# A nanobody against Chromobacterium Hfq, one side chain at a time

The starting design is a nanobody (VHH) of 125 residues, and it has no well-defined modelled position on its target, the RNA chaperone Hfq from Chromobacterium. All structures and binding changes described here are computed, not measured in the laboratory.

Target sequence: MQNHTQAGQHRFKGHDAVLARAQDAKKEIALRLMDGTYVSGVIVARDRYTISLRAPSKGVWIYYKSAICGFSVAE

Starting binder: QVQLVESGGGSVQAGGSLRLSCAASGQISSFKIVGWFRQAPGKEREGVAALNTGDGSTYYADSVKGRFTVSLDNAKNTVYLQMNSLKPEDTALYYCAATRFDIGQVLNPLSYSYWGQGTQVTVSA

A model of the two together, with the target as the first chain:
């Protein structure tokens, strides 16, 4: 049963709080993958292990967090 | 939202030249990098050339160095690919692509989020 989030009791780690804010704001992000490639798009879903990005020309891709060495949020 | 439209493709004999254009519906300088990619039938899409819109740095695949030149005209909101000394192996569908991020692998198509529909280049022997 998924618990409803109360104000001030969100259990995000620091990086996940940044991802949550980017998703809520619909900001484009870039992920640097461990193989040295970059992928970008808007977050449409995420869970404990994955981030899903929608890009205009690529549709939705699901990326495992274990393959990500960093990310950036567009201004 | 922002759209990229390629033009300038066509048929040419080996040794000929073509100039491709990539026009943006918004300001092209809002992208950090604009790149040219190509895909021949049955092959994977590959990077051809790219340009950093901020500092003007250019990047080329080894297969096109010395023959192709990428350039930007900010006033016309257009990136060009001048293709000289064309060979039959240059035959492909050519795409313009762009990203809002500084990326390390500028010729990797997976790093680009904005794509045009492509323009066909056919080089006959």
């Amino acid at each position: 049963m998924q618990n409803h989030t109360q104000a001030g009791q969100h259990r995000f780690k620091g990086h996940d709080a940044v991802l949550a804010r980017a998703q809520d704001a619909k900001k484009e992000i870039a992920l640097r993958l461990m193989d040295g490639t970059y992928v970008s798009g808007v977050i449409v879903a995420r869970d404990r292990y994955t981030i899903s990005l929608r890009a205009p020309s690529k549709g939705v891709w699901i990326y495992y967090k274990s393959a990500i060495c960093g990310f950036s949020v567009a201004e | 939202q922002v759209q990229l439209v390629e033009s300038g493709g066509g048929s040419v004999q080996a040794g000929g030249s073509l100039r491709l254009s990539c026009a943006a519906s918004g300001q092209i300088s809002s992208f950090k990098i604009v790149g040219w990619f190509r895909q021949a039938p049955g092959k994977e899409r590959e990077g051809v050339a790219a340009l950093n819109t901020g500092d003007g740095s250019t990047y080329y695949a080894d297969s096109v160095k010395g023959r192709f030149t990428v350039s930007l005209d900010n006033a016309k909101n257009t990136v060009y690919l001048q293709m000289n000394s064309l060979k039959p192996e240059d035959t492909a569908l050519y795409y313009c692509a762009a990203t809002r991020f500084d990326i390390g692998q500028v010729l990797n198509p997976l790093s680009y989020s904005y794509w045009g529909q492509g323009t066909q280049v056919t080089v006959s022997a």

Residues are numbered sequentially along each chain, not by an antibody convention. Each trial makes one swap in the parent, the best design up to that point.

## Trial 1: S111Q

If S111Q is introduced into the binder's CDR3 loop, binding is predicted to weaken. Glutamine is longer and more flexible than serine, but neither version settles on the target, so no contact explains the loss. The parent stays.

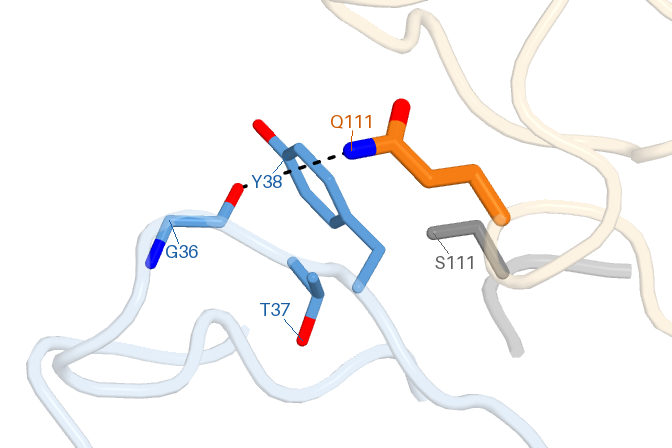
S111Q near target Gly36, Thr37 and Tyr38, with the old side chain gray, the new one orange and target residues blue. Each close-up shows one of several predicted models, with close polar atoms joined by dashes; the text counts only contacts that most of the models share.

## Trial 2: N108R

All told, the N108R variant is expected to bind about as well as the parent. A long, positive side chain replaces a neutral amide in CDR3, yet the binder's placement remains uncertain. Asn108 is retained.

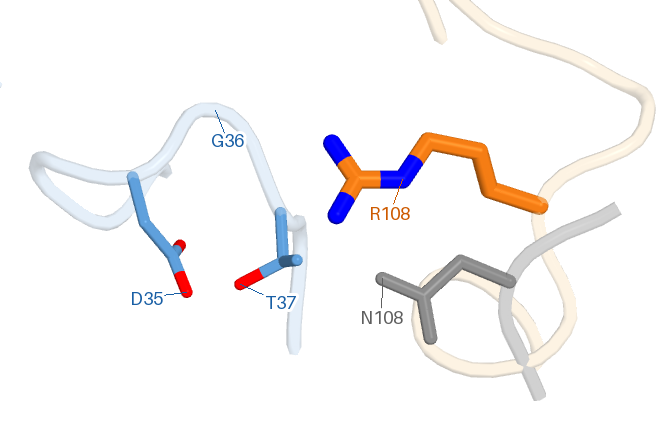
N108R with target Asp35, Gly36 and Thr37.

## Trial 3: D102E

For D102E, the computed result is a loss in binding relative to the parent. The swap keeps the negative charge in CDR3 and extends it by a methylene group. With neither design reliably docked, the cause is unclear. Asp102 stays.

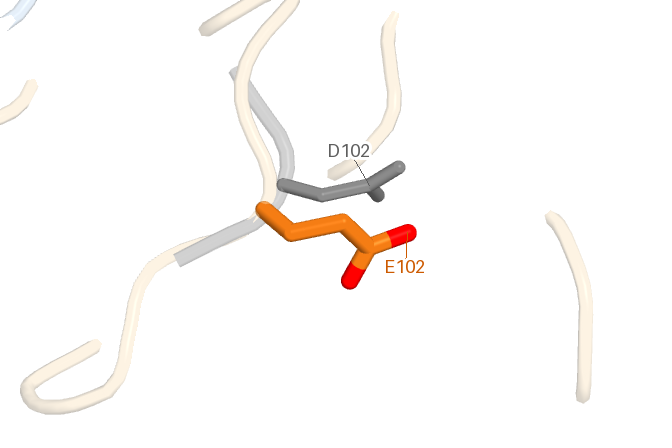
D102E, with no target residue near enough to draw.

## Trial 4: R100K

With R100K in the binder, predicted binding stays about the same. Lysine preserves the positive charge at this CDR3 position, and there is still no clear binding mode. The swap is set aside.

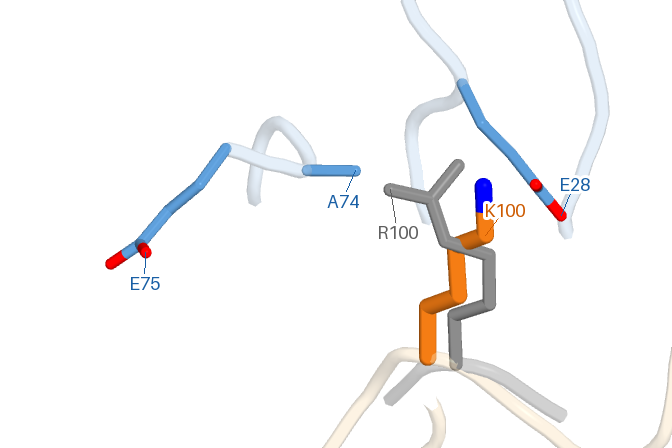
R100K with target Glu28, Ala74 and Glu75.

## Trial 5: S111E

Overall, the S111E variant is modelled to bind much as the parent does. Glutamate resembles the glutamine tried earlier but carries a charge. Without a dependable pose, their different outcomes cannot be traced to contacts. Ser111 remains.

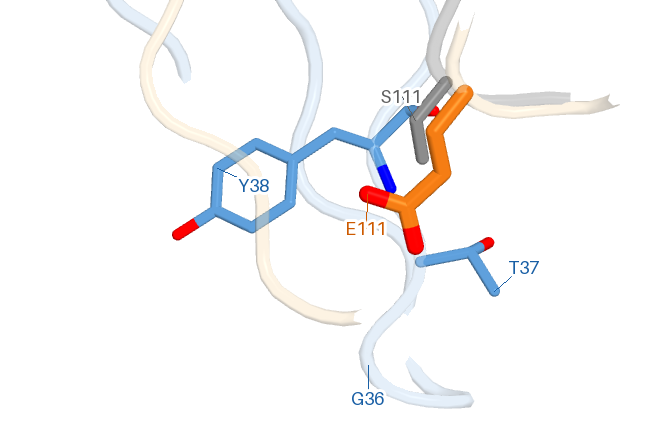
S111E with target Gly36, Thr37 and Tyr38.

## Trial 6: F101D

The prediction for F101D is weaker binding than the parent's. CDR3 trades an aromatic ring for a small carboxylate, which is costly to bury. Losing nonpolar surface may matter, although neither design docks firmly enough to show it. Phe101 is kept.

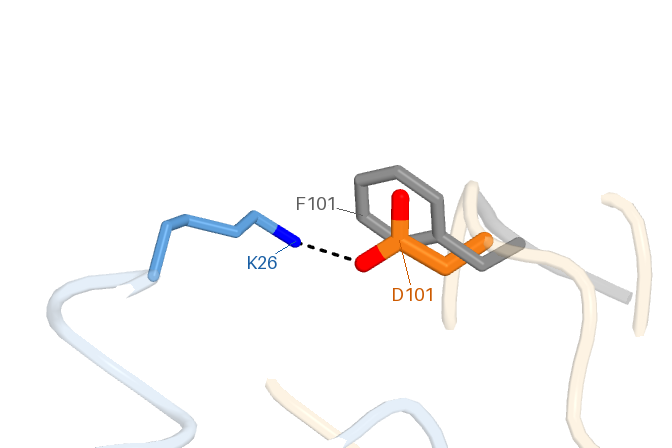
F101D with target Lys26, the old binder overlaid on the new pose.

## Trial 7: L110F

If L110F is introduced, binding is predicted to improve. The leucine design had no settled position, whereas Phe110 in CDR3 rests against target Val39, Lys58 and Trp61, and its backbone hydrogen-bonds to Lys58. Valine, tryptophan and the hydrocarbon stem of lysine offer a nonpolar surface, which a broad, rigid ring plausibly covers better than leucine does. This variant becomes the parent.

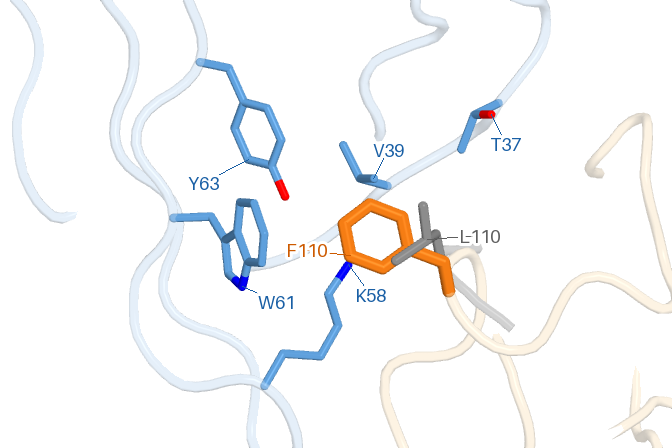
L110F with target Thr37, Val39, Lys58, Trp61 and Tyr63.

## Trial 8: S111G

On balance, the S111G variant is expected to bind more weakly. In the new parent, binder Ser111 lies against target Tyr38 and hydrogen-bonds to its backbone. Glycine removes the hydroxyl and loosens the loop, either of which could explain why the pose becomes uncertain. Serine is retained.

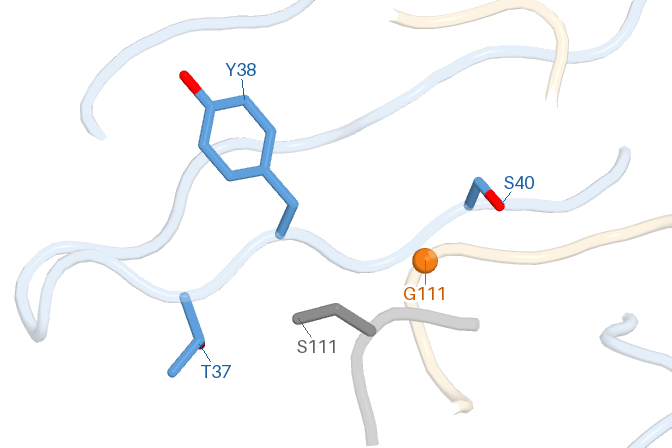
S111G with target Thr37, Tyr38 and Ser40.

## Trial 9: F110Y

For F110Y, modelled binding falls below the parent's. Binder Phe110 sits on target Val39, Lys58 and Trp61, but with tyrosine no clear docking survives. The added hydroxyl may lack room or a partner there. Taken with leucine's showing, this suggests a preference for a wholly nonpolar ring. Phe110 stays.

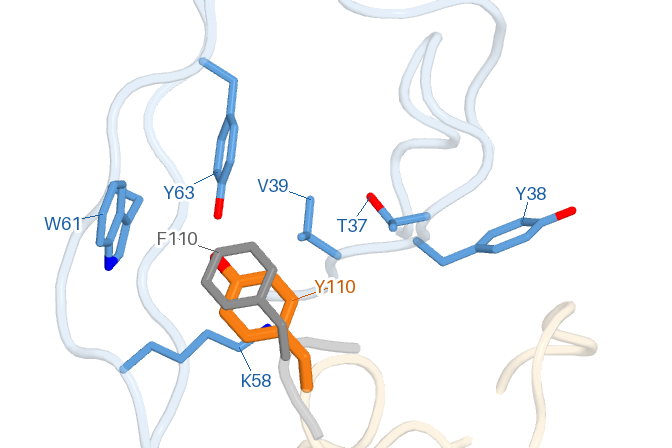
F110Y with target Thr37, Tyr38, Val39, Lys58, Trp61 and Tyr63.

## Trial 10: S111Y

Introducing S111Y is predicted to weaken binding greatly. The binder's serine fits against target Tyr38 and reaches its backbone, while the tyrosine variant has no reliable placement. A bulky ring probably crowds this close approach. No replacement tried here has improved on serine, though glutamate was neutral before a pose emerged. The parent is unchanged.

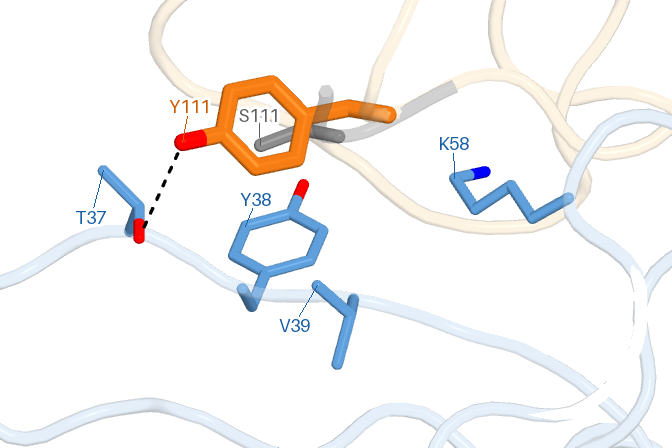
S111Y with target Thr37, Tyr38, Val39 and Lys58.

## Trial 11: G104N

All told, the G104N variant has weaker predicted binding. Gly104 in CDR3 only grazes target Tyr38, yet asparagine leaves the binder without a defined pose. So slight a contact explains little; the loop may need glycine's small size or backbone freedom. Gly104 is kept.

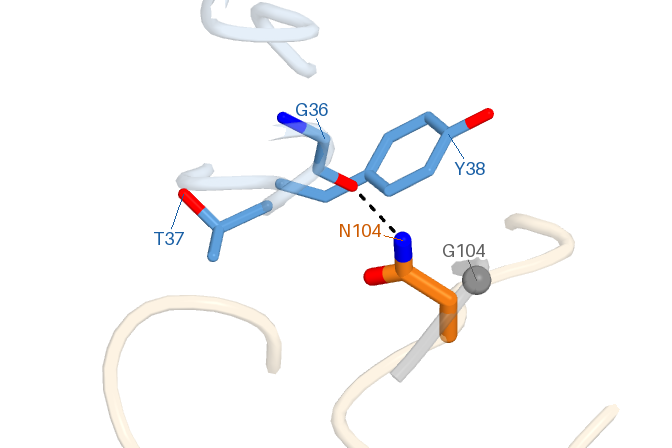
G104N with target Gly36, Thr37 and Tyr38.

## Trial 12: S113A

For S113A, the computed result is a large gain in binding over the parent. Ser113 in CDR3 hydrogen-bonded to both the side chain and backbone of target Ser40, and made a backbone-to-backbone bond with target Ser57. Ala113 instead nestles against target Glu28 and Gly41, and the binder shifts.

In the new arrangement, framework Arg45 hydrogen-bonds to the backbone of target Pro56, while binder Thr99 and the backbone of Arg100 bond to target Glu28. The binder gives up Arg100's salt bridge with Glu28, Phe101's contact with target Ser40 and Phe110's backbone bond to target Lys58. The serine hydroxyl may have held a less favorable alignment, a reminder that a hydrogen bond is not always worth keeping. S113A joins L110F in the parent.

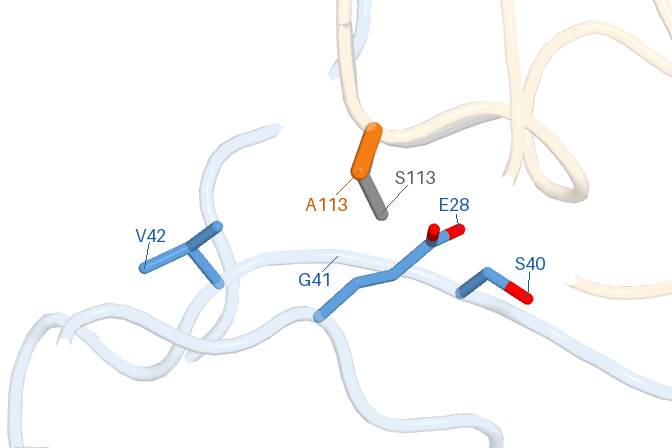
S113A with target Glu28, Ser40, Gly41 and Val42, the old binder overlaid on the new pose.

## Trial 13: F101Y

If F101Y is introduced, binding is expected to weaken sharply. Binder Phe101 now lies across target Glu28, Ile29, Ala30, Ser72, Val73 and Ala74, and tyrosine leaves no trustworthy pose. This snug, largely nonpolar seat probably cannot accommodate a hydroxyl, a reading consistent with the earlier loss for aspartate. Phe101 remains.

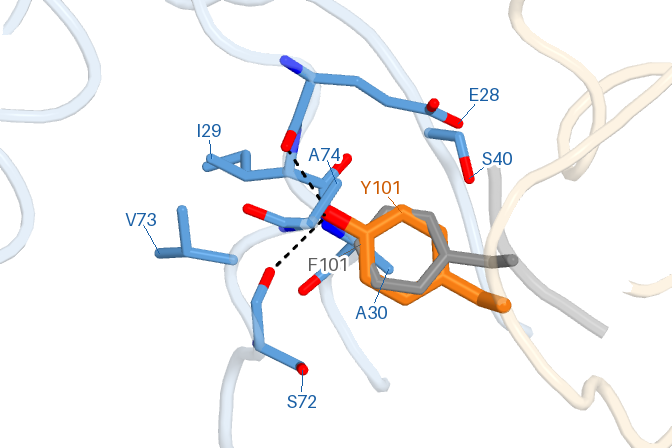
F101Y with target Glu28, Ile29, Ala30, Ser40, Ser72, Val73 and Ala74.

## Trial 14: Y114M

Overall, the Y114M variant is modelled to bind far more weakly. Tyr114 in CDR3 leans on target Glu28, and with methionine the placement becomes uncertain. A flexible chain may be a poor substitute for a flat ring that covers the glutamate and perhaps braces the loop. Tyrosine stays.

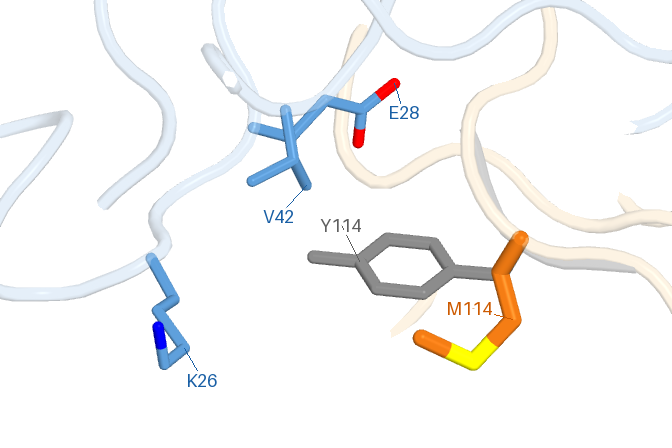
Y114M with target Lys26, Glu28 and Val42, the variant overlaid on the earlier design's pose.

## Trial 15: R100H

The prediction for R100H is a gain in binding over the parent. Binder Arg100 touched target Ala74 and hydrogen-bonded to target Glu28 only through its backbone. His100 keeps both interactions and adds a side-chain hydrogen bond to Glu28. The compact imidazole seems better placed to reach the carboxylate, so geometry may matter more here than a full positive charge. R100H is carried forward.

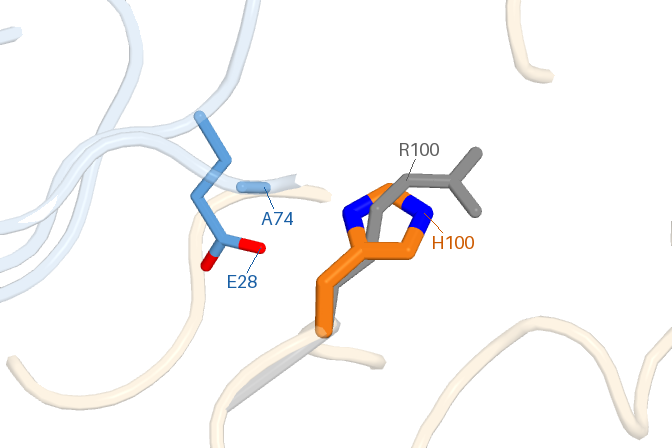
R100H with target Glu28 and Ala74.

## Trial 16: I103F

With I103F in the binder, predicted binding improves. Ile103 in CDR3 contacted target Tyr38, and Phe103 keeps that contact while also reaching target Ala30. The larger ring likely buries more nonpolar surface, next to the patch occupied by binder Phe101. The swap enters the parent.

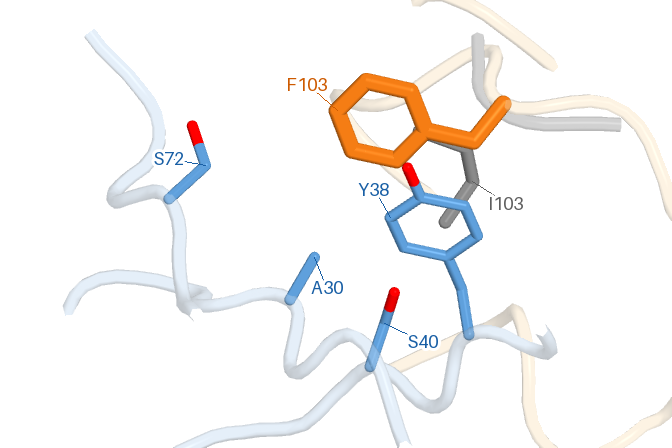
I103F with target Ala30, Tyr38, Ser40 and Ser72.

## Trial 17: K32R

On balance, the K32R variant is expected to bind about as well as the parent. Neither lysine nor arginine at this CDR1 position makes a persistent contact with the target, which fits the indifference to exchanging one positive side chain for another. Lys32 is retained.

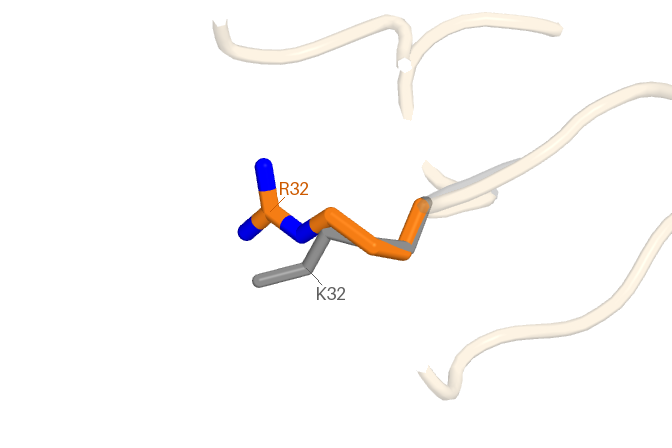
K32R, with no target residue close enough to show.

## Trial 18: T99D

For T99D, the computed result is a large loss in binding. Thr99 in CDR3 hydrogen-bonds to target Glu28, whereas the aspartate variant has no settled pose. Aspartate ordinarily cannot donate that bond, and it would bring a negative charge beside the glutamate, so repulsion is a likely cause. Thr99 stays.

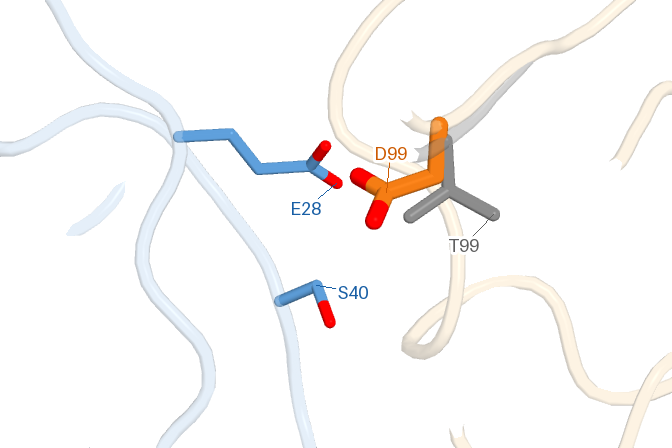
T99D with target Glu28 and Ser40, the variant overlaid on the earlier design's pose.

## The resulting design

The best design carries R100H/I103F/L110F/S113A. It is predicted to bind far better than the starting nanobody, through a well-defined modelled interface.

Final binder: QVQLVESGGGSVQAGGSLRLSCAASGQISSFKIVGWFRQAPGKEREGVAALNTGDGSTYYADSVKGRFTVSLDNAKNTVYLQMNSLKPEDTALYYCAATHFDFGQVLNPFSYAYWGQGTQVTVSA

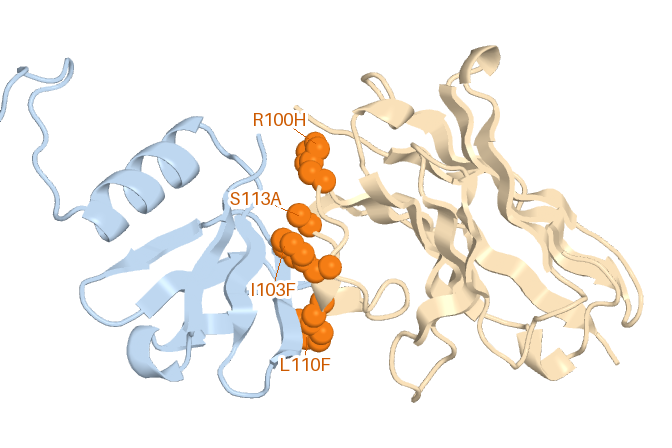
The final complex, with the target pale blue, the binder pale orange and side chains that differ from the start as orange spheres.

## What this target asks of a binder

The predictions favor a CDR3 that lays nonpolar rings across the target's strands. Binder Phe101 covers target residues 28 to 30 and 72 to 74, Phe103 bridges Ala30 and Tyr38, and Phe110 sits on Val39, Pro56 and Trp61 while pairing its backbone with that of Ser40. Phenylalanine outperforms the aliphatic residues at 103 and 110, and tyrosine at 101 and 110.

Target Glu28 is the polar focus, and the models favor compact hydrogen-bond donors around it: binder Thr99 and His100, supported by the backbones of His100 and Ala113. Alanine suits position 113, close against target Gly41, and the ring of Tyr114 flanks the glutamate.

Other contacts complete the modelled interface, though no swap tests them. Binder Gln105 touches target Thr37 and bonds to the backbone of Tyr38. Binder Pro109 and framework Trp115 lie against target Pro56, whose backbone accepts a hydrogen bond from framework Arg45.

The predictions argue against an acid at binder position 99, polar groups at 101, a hydroxyl at 110 or 113, and methionine in place of the ring at 114. They also favor keeping Gly104 and Ser111, with bulk at 111 especially costly, although both positions were tested only before the binder shifted.